User: The target is the vertebrate Ragulator complex protein LAMTOR5.

Target sequence: MESALEEHLDETMKNPAVVGVLCTDQQGHTLGCRGSLTDDQGGVVSVLAQQAAALCKDPTDTPTVVLESDTGNVLVRRHGTITVAVHKIAS

Starting nanobody, numbered sequentially along the chain: EVQLVESGGGLVQPGGSLTLSCAASGFTFSIDAMAWYRQAPGKKRELVAFIASDGSTRYMDSVKGRFTISRDNAKNSVYLQMNSLRAEDTAVYYCAAFVNLLGGASWGQGTLVTVSS

Computed backbone of the complex, before any changes:
Amino acid sequence: MESALEEHLDETMKNPAVVGVLCTDQQGHTLGCRGSLTDDQGGVVSVLAQQAAALCKDPTDTPTVVLESDTGNVLVRRHGTITVAVHKIAS
Amino acid sequence: EVQLVESGGGLVQPGGSLTLSCAASGFTFSIDAMAWYRQAPGKKRELVAFIASDGSTRYMDSVKGRFTISRDNAKNSVYLQMNSLRAEDTAVYYCAAFVNLLGGASWGQGTLVTVSS
């Protein structure tokens, strides 16, 4: 589990547009992170994804939340039991 | 309160070099990622170089091989060595420290780099 997660984080960071990645569980505990996103952000990411999912009638529909900022975009999406946040440079 | 102090900007000829410096202060620091962004007139602010707490780096394609970002963790400082400067590198350069939630940054005031032919 942890080695597969670490490989996923590393693979995500190989994209030159990506400067940060964070994975969290359903309780907001950070499972792993890299770059511009840090351990203490798991709770905020989990709550954000949870609230976005509450807007969907179909429970299998997993929306992507996009936070646009002056540093680029942060994309937050739930994948099963984990939630992933990716910080991408604008392009 | 986070404060960023940039220095090292100025006027330089094409092909020349400059070193930009940025010191971060005013916060209880866990080691955060830092970056240089730049903004030319009429353009959006764009990432130039990024350095994570573990030392890993990212560069925009047009500066790879010419610019080098580095950090001094003991001083919460980041540096940008700019070599082989071109007119297209003319911009205000901003230091960023990723100290806010979800990619949010504190910014310096900017330092102007002018490359005149």

Expert: Every structure and every effect on binding described here comes from computation, not from experiment.

User: The first round mutates the nanobody's CDR3 with Asn100Gly. What happens?

Expert: Asn100 only grazes target Gln41, yet predicted binding is greatly reduced. The variant cannot be placed reliably on the target. Glycine may make the loop too flexible, so the starting design remains the template, the best design so far on which each round builds.

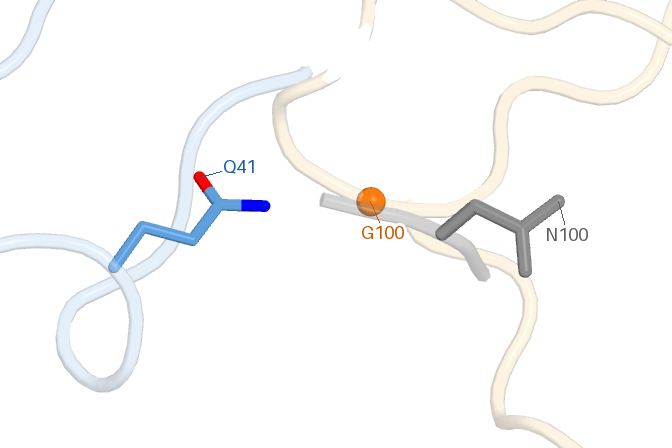
Asn100Gly near target Gln41, with the old side chain gray, the new one orange and target residues blue. Dashes in these pictures mark polar contacts in a single prediction; the text goes by what most predictions agree on, which may be fewer bonds.

User: What about Asp32His in CDR1?

Expert: Asp32 makes marginal contact with target Thr38. The mutation is expected to enhance affinity greatly and enters the template. Histidine touches Thr38 just as lightly, so contacts do not explain the gain. Removing a negative charge near an acidic stretch of the target may help.

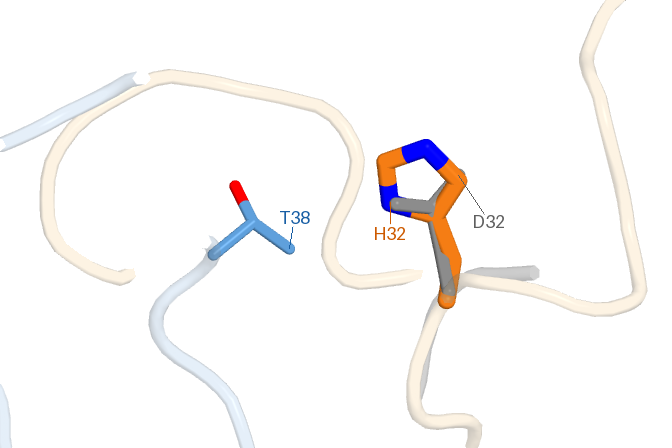
Asp32His beside target Thr38.

User: How does Gly103Leu in CDR3 fare?

Expert: The backbone of Gly103 hydrogen-bonds to target Thr71. With leucine, predicted binding is reduced, and glycine stays. Leu103 rests against target Leu67 and nanobody Leu102 reaches target Val45, but the Thr71 bond disappears, as does Leu102's backbone bond to target Gln41. The added side chain probably displaces the loop.

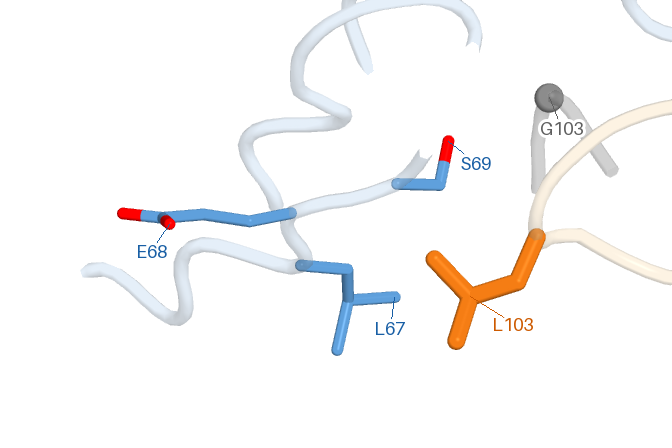
Gly103Leu near target Leu67, Glu68 and Ser69, with the old nanobody overlaid on the new pose.

User: And Phe98Tyr together with Gly103Leu?

Expert: Phe98, also in CDR3, lies against target Ser36, Thr71 and His87, while Gly103 bonds to Thr71. The pair is expected to reduce affinity sharply and is dropped. Tyr98 keeps the same partners and Leu103 again trades Thr71 for target Leu67, while nanobody Tyr37 loses its bond to the Thr71 backbone. Since Gly103Leu alone costs less, the extra hydroxyl probably adds a penalty in this setting.

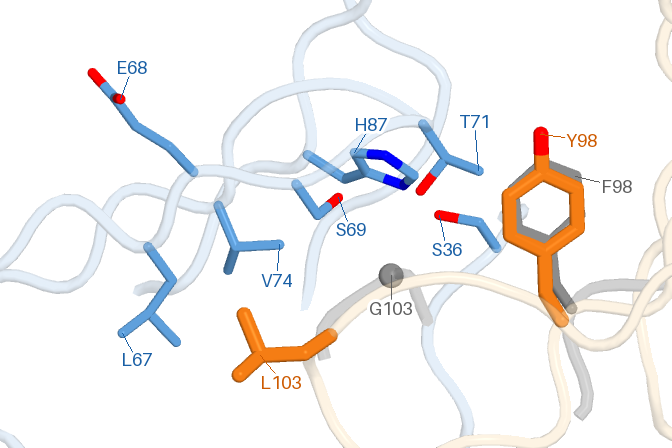
Phe98Tyr and Gly103Leu among target Ser36, Leu67, Thr71 and His87.

User: What comes of pairing Ala33Gly with Phe98Met?

Expert: Ala33 in CDR1 brushes target Gly35 and Ser36, and Phe98 meets target Ser36, Thr71 and His87. Predicted binding is much reduced, so neither mutation is kept. Gly33 has no stable contact, Met98 misses His87, and nanobody Trp107 loses its hydrogen bond to target Asp70. A flexible chain may fill this site less well than a flat ring, though either mutation could be responsible.

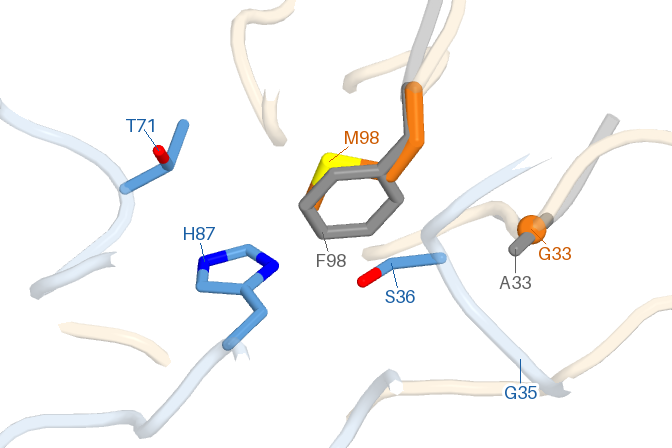
Phe98Met and Ala33Gly with target Gly35, Ser36, Thr71 and His87.

User: Suppose Arg58Phe accompanies Phe98Ser?

Expert: Arg58 in CDR2 hydrogen-bonds to the target backbone at Met13, Asn15 and Val18, while Phe98 occupies its site by target His87. This combination is expected to reduce affinity severely, and the template stands. No dependable binding arrangement emerges. Phenylalanine cannot donate arginine's side-chain bonds and serine offers little packing surface, so both may contribute.

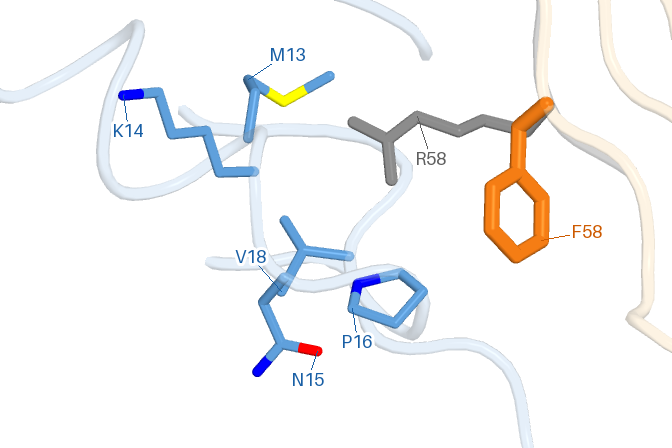
Arg58Phe near target Met13, Asn15 and Val18, with the variant overlaid on the earlier pose.

User: What does Gly103Tyr do?

Expert: It replaces the glycine whose backbone bonds to target Thr71, and predicted binding is strongly reduced. Tyr103 finds no lasting partner, and nanobody Leu102 loses its backbone bond to target Gln41. The loop seems unable to hold its position with a ring here, so glycine remains.

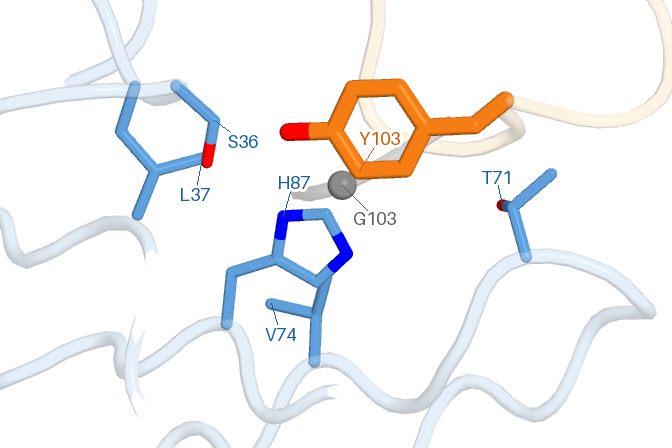
Gly103Tyr near target Ser36, Thr71 and His87, with the old nanobody overlaid on the new pose.

User: How about Ala105Thr, further along CDR3?

Expert: Ala105 lightly touches target Thr71. Threonine is expected to reduce affinity substantially and is not retained. It sits against Thr71 and hydrogen-bonds to it, but the bonds from nanobody Leu102 to target Gln41 and from nanobody Trp107 to target Asp70 vanish. The local gain apparently comes at the expense of the surrounding fit.

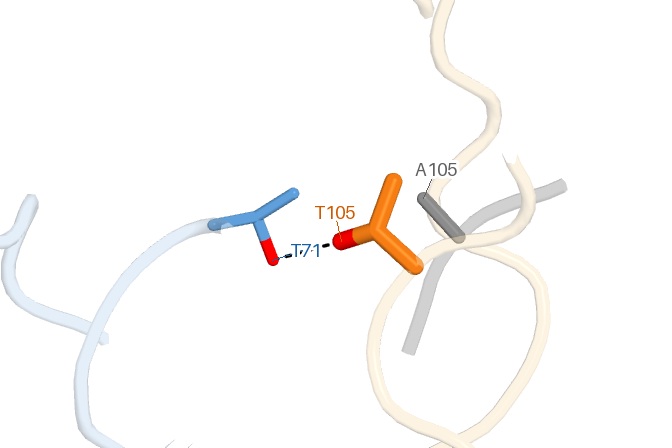
Ala105Thr beside target Thr71.

User: And Val99Leu in the same loop?

Expert: Val99 has no persistent contact with the target. Predicted binding is reduced, so valine stays. Leucine makes no such contact either, which leaves the result unexplained, although an effect on loop shape is possible.

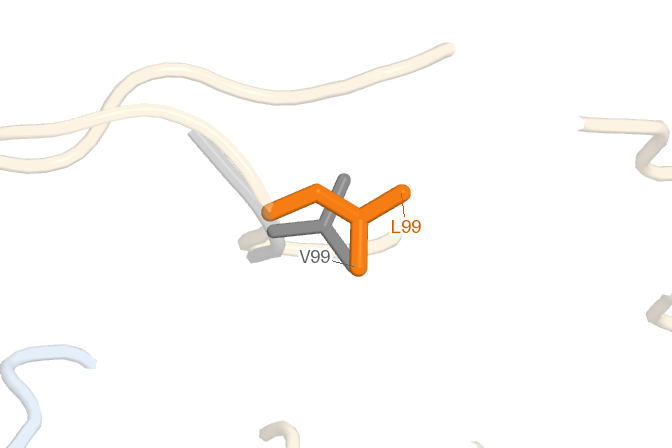
Val99Leu, with no target residue near enough to be drawn.

User: What happens with Phe98Gln plus Leu102Phe?

Expert: Phe98 contacts target Ser36, Thr71 and His87. Leu102 leans on target Val44 and Leu67, and its backbone bonds to target Gln41. Predicted binding is greatly reduced, and both mutations are discarded. The variant has no reliable placement on the target. Losing the ring at 98, crowding at 102, or both could account for that.

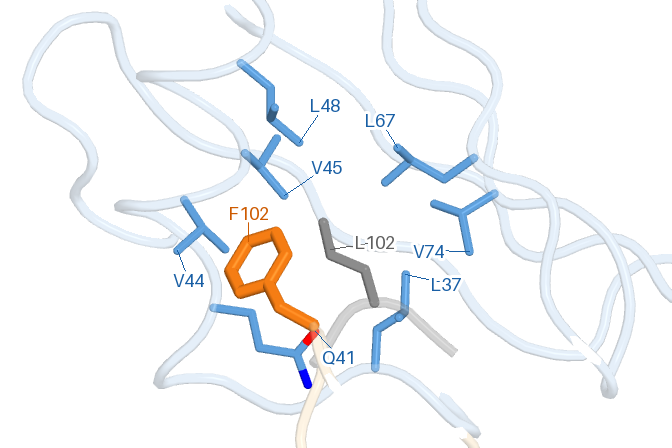
Leu102Phe near target Gln41, Val44 and Leu67, with the variant overlaid on the earlier pose.

User: What about Leu102Thr?

Expert: This removes the leucine lying against target Val44 and Leu67 and bonding to Gln41. Predicted binding is improved, and Thr102 joins His32 in the template. Its backbone now bonds to target Ser69. Nanobody His32, Ala33 and Leu101 gain contacts with target Thr38, Ser36 and Val45, respectively, while nanobody Tyr37 lets go of target Thr71. The smaller side chain may allow the nanobody to settle differently.

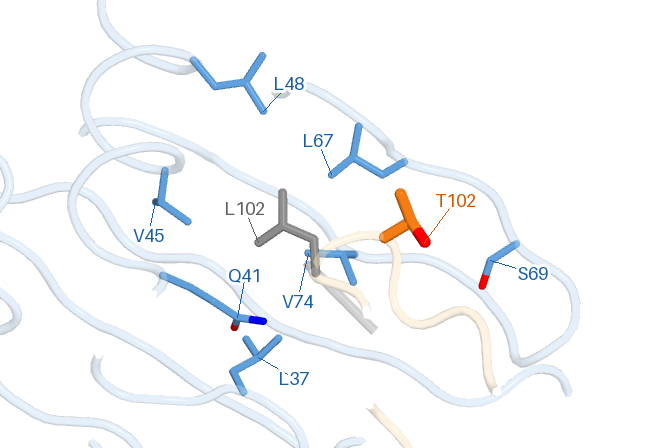
Leu102Thr among target Gln41, Val45, Leu67 and Ser69.

User: How does Ala52Leu in CDR2 compare?

Expert: Ala52 just reaches target Gly35. The mutation is expected to reduce affinity markedly and is left out. Leu52 presses against Gly35, but nanobody Phe50 loses that contact, and the backbone bonds of nanobody Thr102 and Ala105 to target Ser69 and Asp70 break. Leucine's bulk probably shifts the nanobody enough to disturb CDR3.

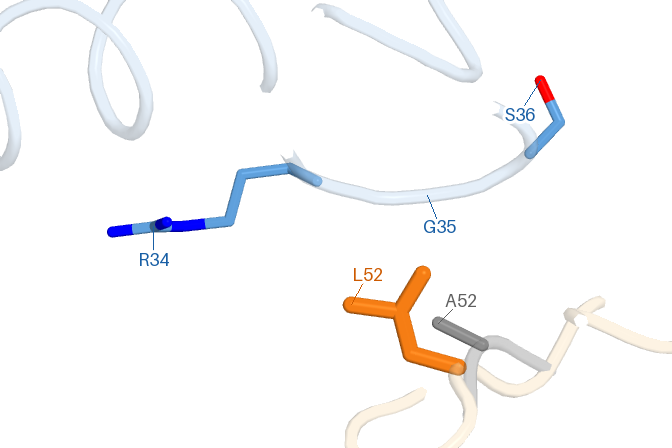
Ala52Leu beside target Arg34, Gly35 and Ser36.

User: What is the effect of Leu101Met in CDR3?

Expert: Leu101 nestles against target Gln41, Val44 and Val45. With methionine, predicted binding is reduced, so the template is unaltered. Only the Gln41 contact survives, suggesting that methionine gives up hydrophobic packing on the valines without supplying anything in return.

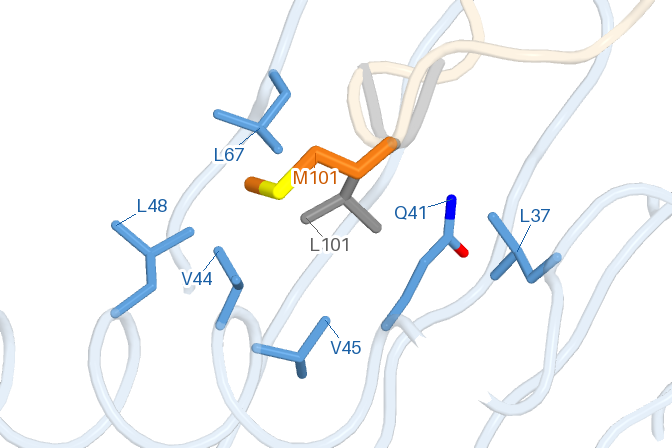
Leu101Met near target Gln41, Val44 and Val45.

User: And Arg58Lys combined with Leu101Tyr?

Expert: In this template, Arg58 bonds to the target backbone at Met13, Pro16 and Val18, and Leu101 touches target Gln41, Val44 and Val45. Together the mutations are expected to enhance affinity, and both are carried forward. Lys58 bonds to the backbone of target Met13, Asn15 and Val18 and lies along Met13. Tyr101 rests on target Asp40 and Gln41, hydrogen-bonding to Asp40 and, through its backbone, to Gln41. These interactions seem to outweigh the lost contacts of nanobody His32 with target Thr38 and nanobody Thr102 with target Ser69, but neither mutation can be credited alone.

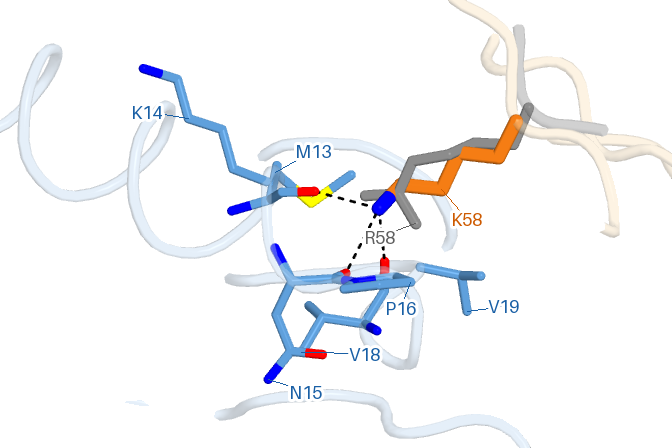
Arg58Lys near target Met13, Asn15, Pro16 and Val18.

User: What does Gly103Gln give?

Expert: Gly103 still bonds through its backbone to target Thr71. Predicted binding is heavily reduced, and glycine is retained. Gln103 makes no consistent contact, and nanobody Tyr101 loses its hold on target Asp40 and its bond to Gln41. As with leucine and tyrosine, a side chain here appears to disrupt the loop.

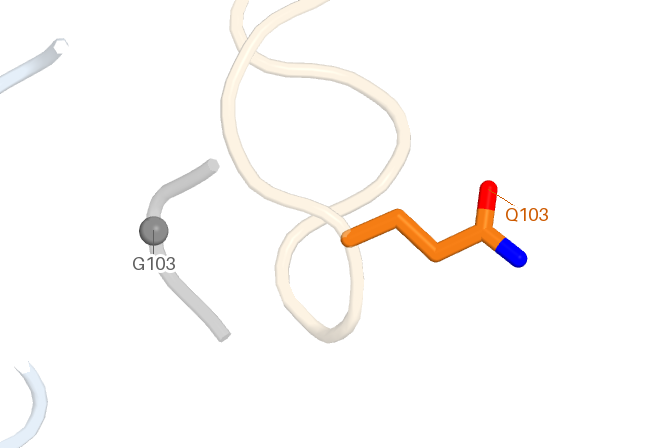
Gly103Gln, with the old nanobody overlaid on the new pose and no target residue near enough to be drawn.

User: How about Ala52Thr?

Expert: Ala52 has only a glancing contact with target Gly35. Predicted binding is essentially unchanged, so the template keeps alanine. Thr52 sits more firmly against Gly35, while nanobody Ala33 loses contact with target Ser36. Threonine seems small enough to fit where leucine does not, without a net benefit.

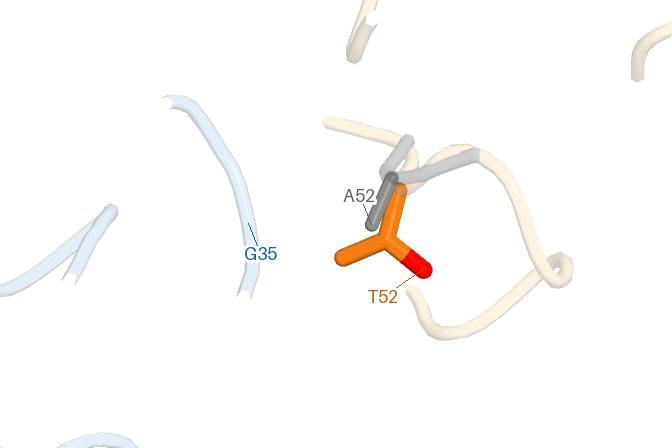
Ala52Thr beside target Gly35.

User: Which design is best overall?

Expert: The one carrying Asp32His, Arg58Lys, Leu101Tyr and Leu102Thr. Its predicted binding is greatly improved over the start, and its interface is modelled with confidence.

Its sequence: EVQLVESGGGLVQPGGSLTLSCAASGFTFSIHAMAWYRQAPGKKRELVAFIASDGSTKYMDSVKGRFTISRDNAKNSVYLQMNSLRAEDTAVYYCAAFVNYTGGASWGQGTLVTVSS

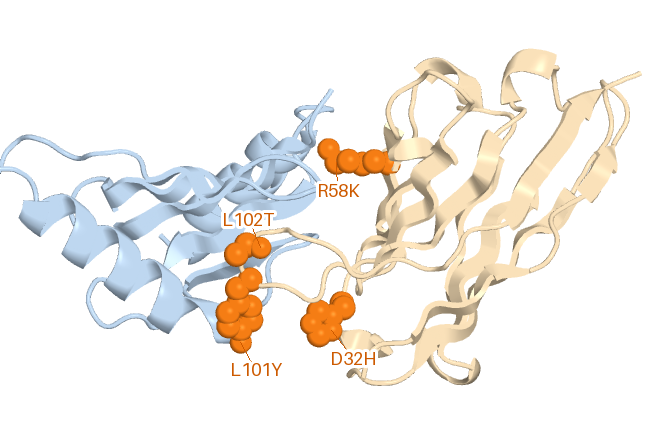
The whole final complex, with LAMTOR5 pale blue, the nanobody pale orange and the side chains that differ from the start as orange spheres.

User: What does this target want from a binder?

Expert: The predictions favor aromatic side chains around a closely fitted CDR3 backbone. Nanobody Phe50 covers target Val19, Gly35 and Ser36, Phe98 meets target Ser36, Thr71 and His87, and Trp107 engages target Asp70 and Thr71. In the framework, Leu47 touches target Ile89 and Lys44 bonds to the backbone of target Ser91. Of these nanobody residues only Phe98 is varied, always alongside another mutation and always with much reduced predicted binding.

They also favor a long hydrogen-bond donor at nanobody position 58, facing the target backbone from Met13 to Val18, with lysine doing best when paired with a Tyr101 that reaches target Asp40. Histidine is preferred to aspartate at 32, threonine to leucine at 102, and a small residue at 52. Nanobody Gly103, Gly104 and Ala105 bring their backbone close enough to bond with target Thr71, Ser69 and Asp70, respectively.

The predictions argue against replacing nanobody Gly103 or enlarging Ala105, and against leucine at 52 or 99, glycine at 100 and methionine at 101. An added contact is generally not expected to enhance affinity if it pulls CDR3 away from its hydrogen-bonding partners.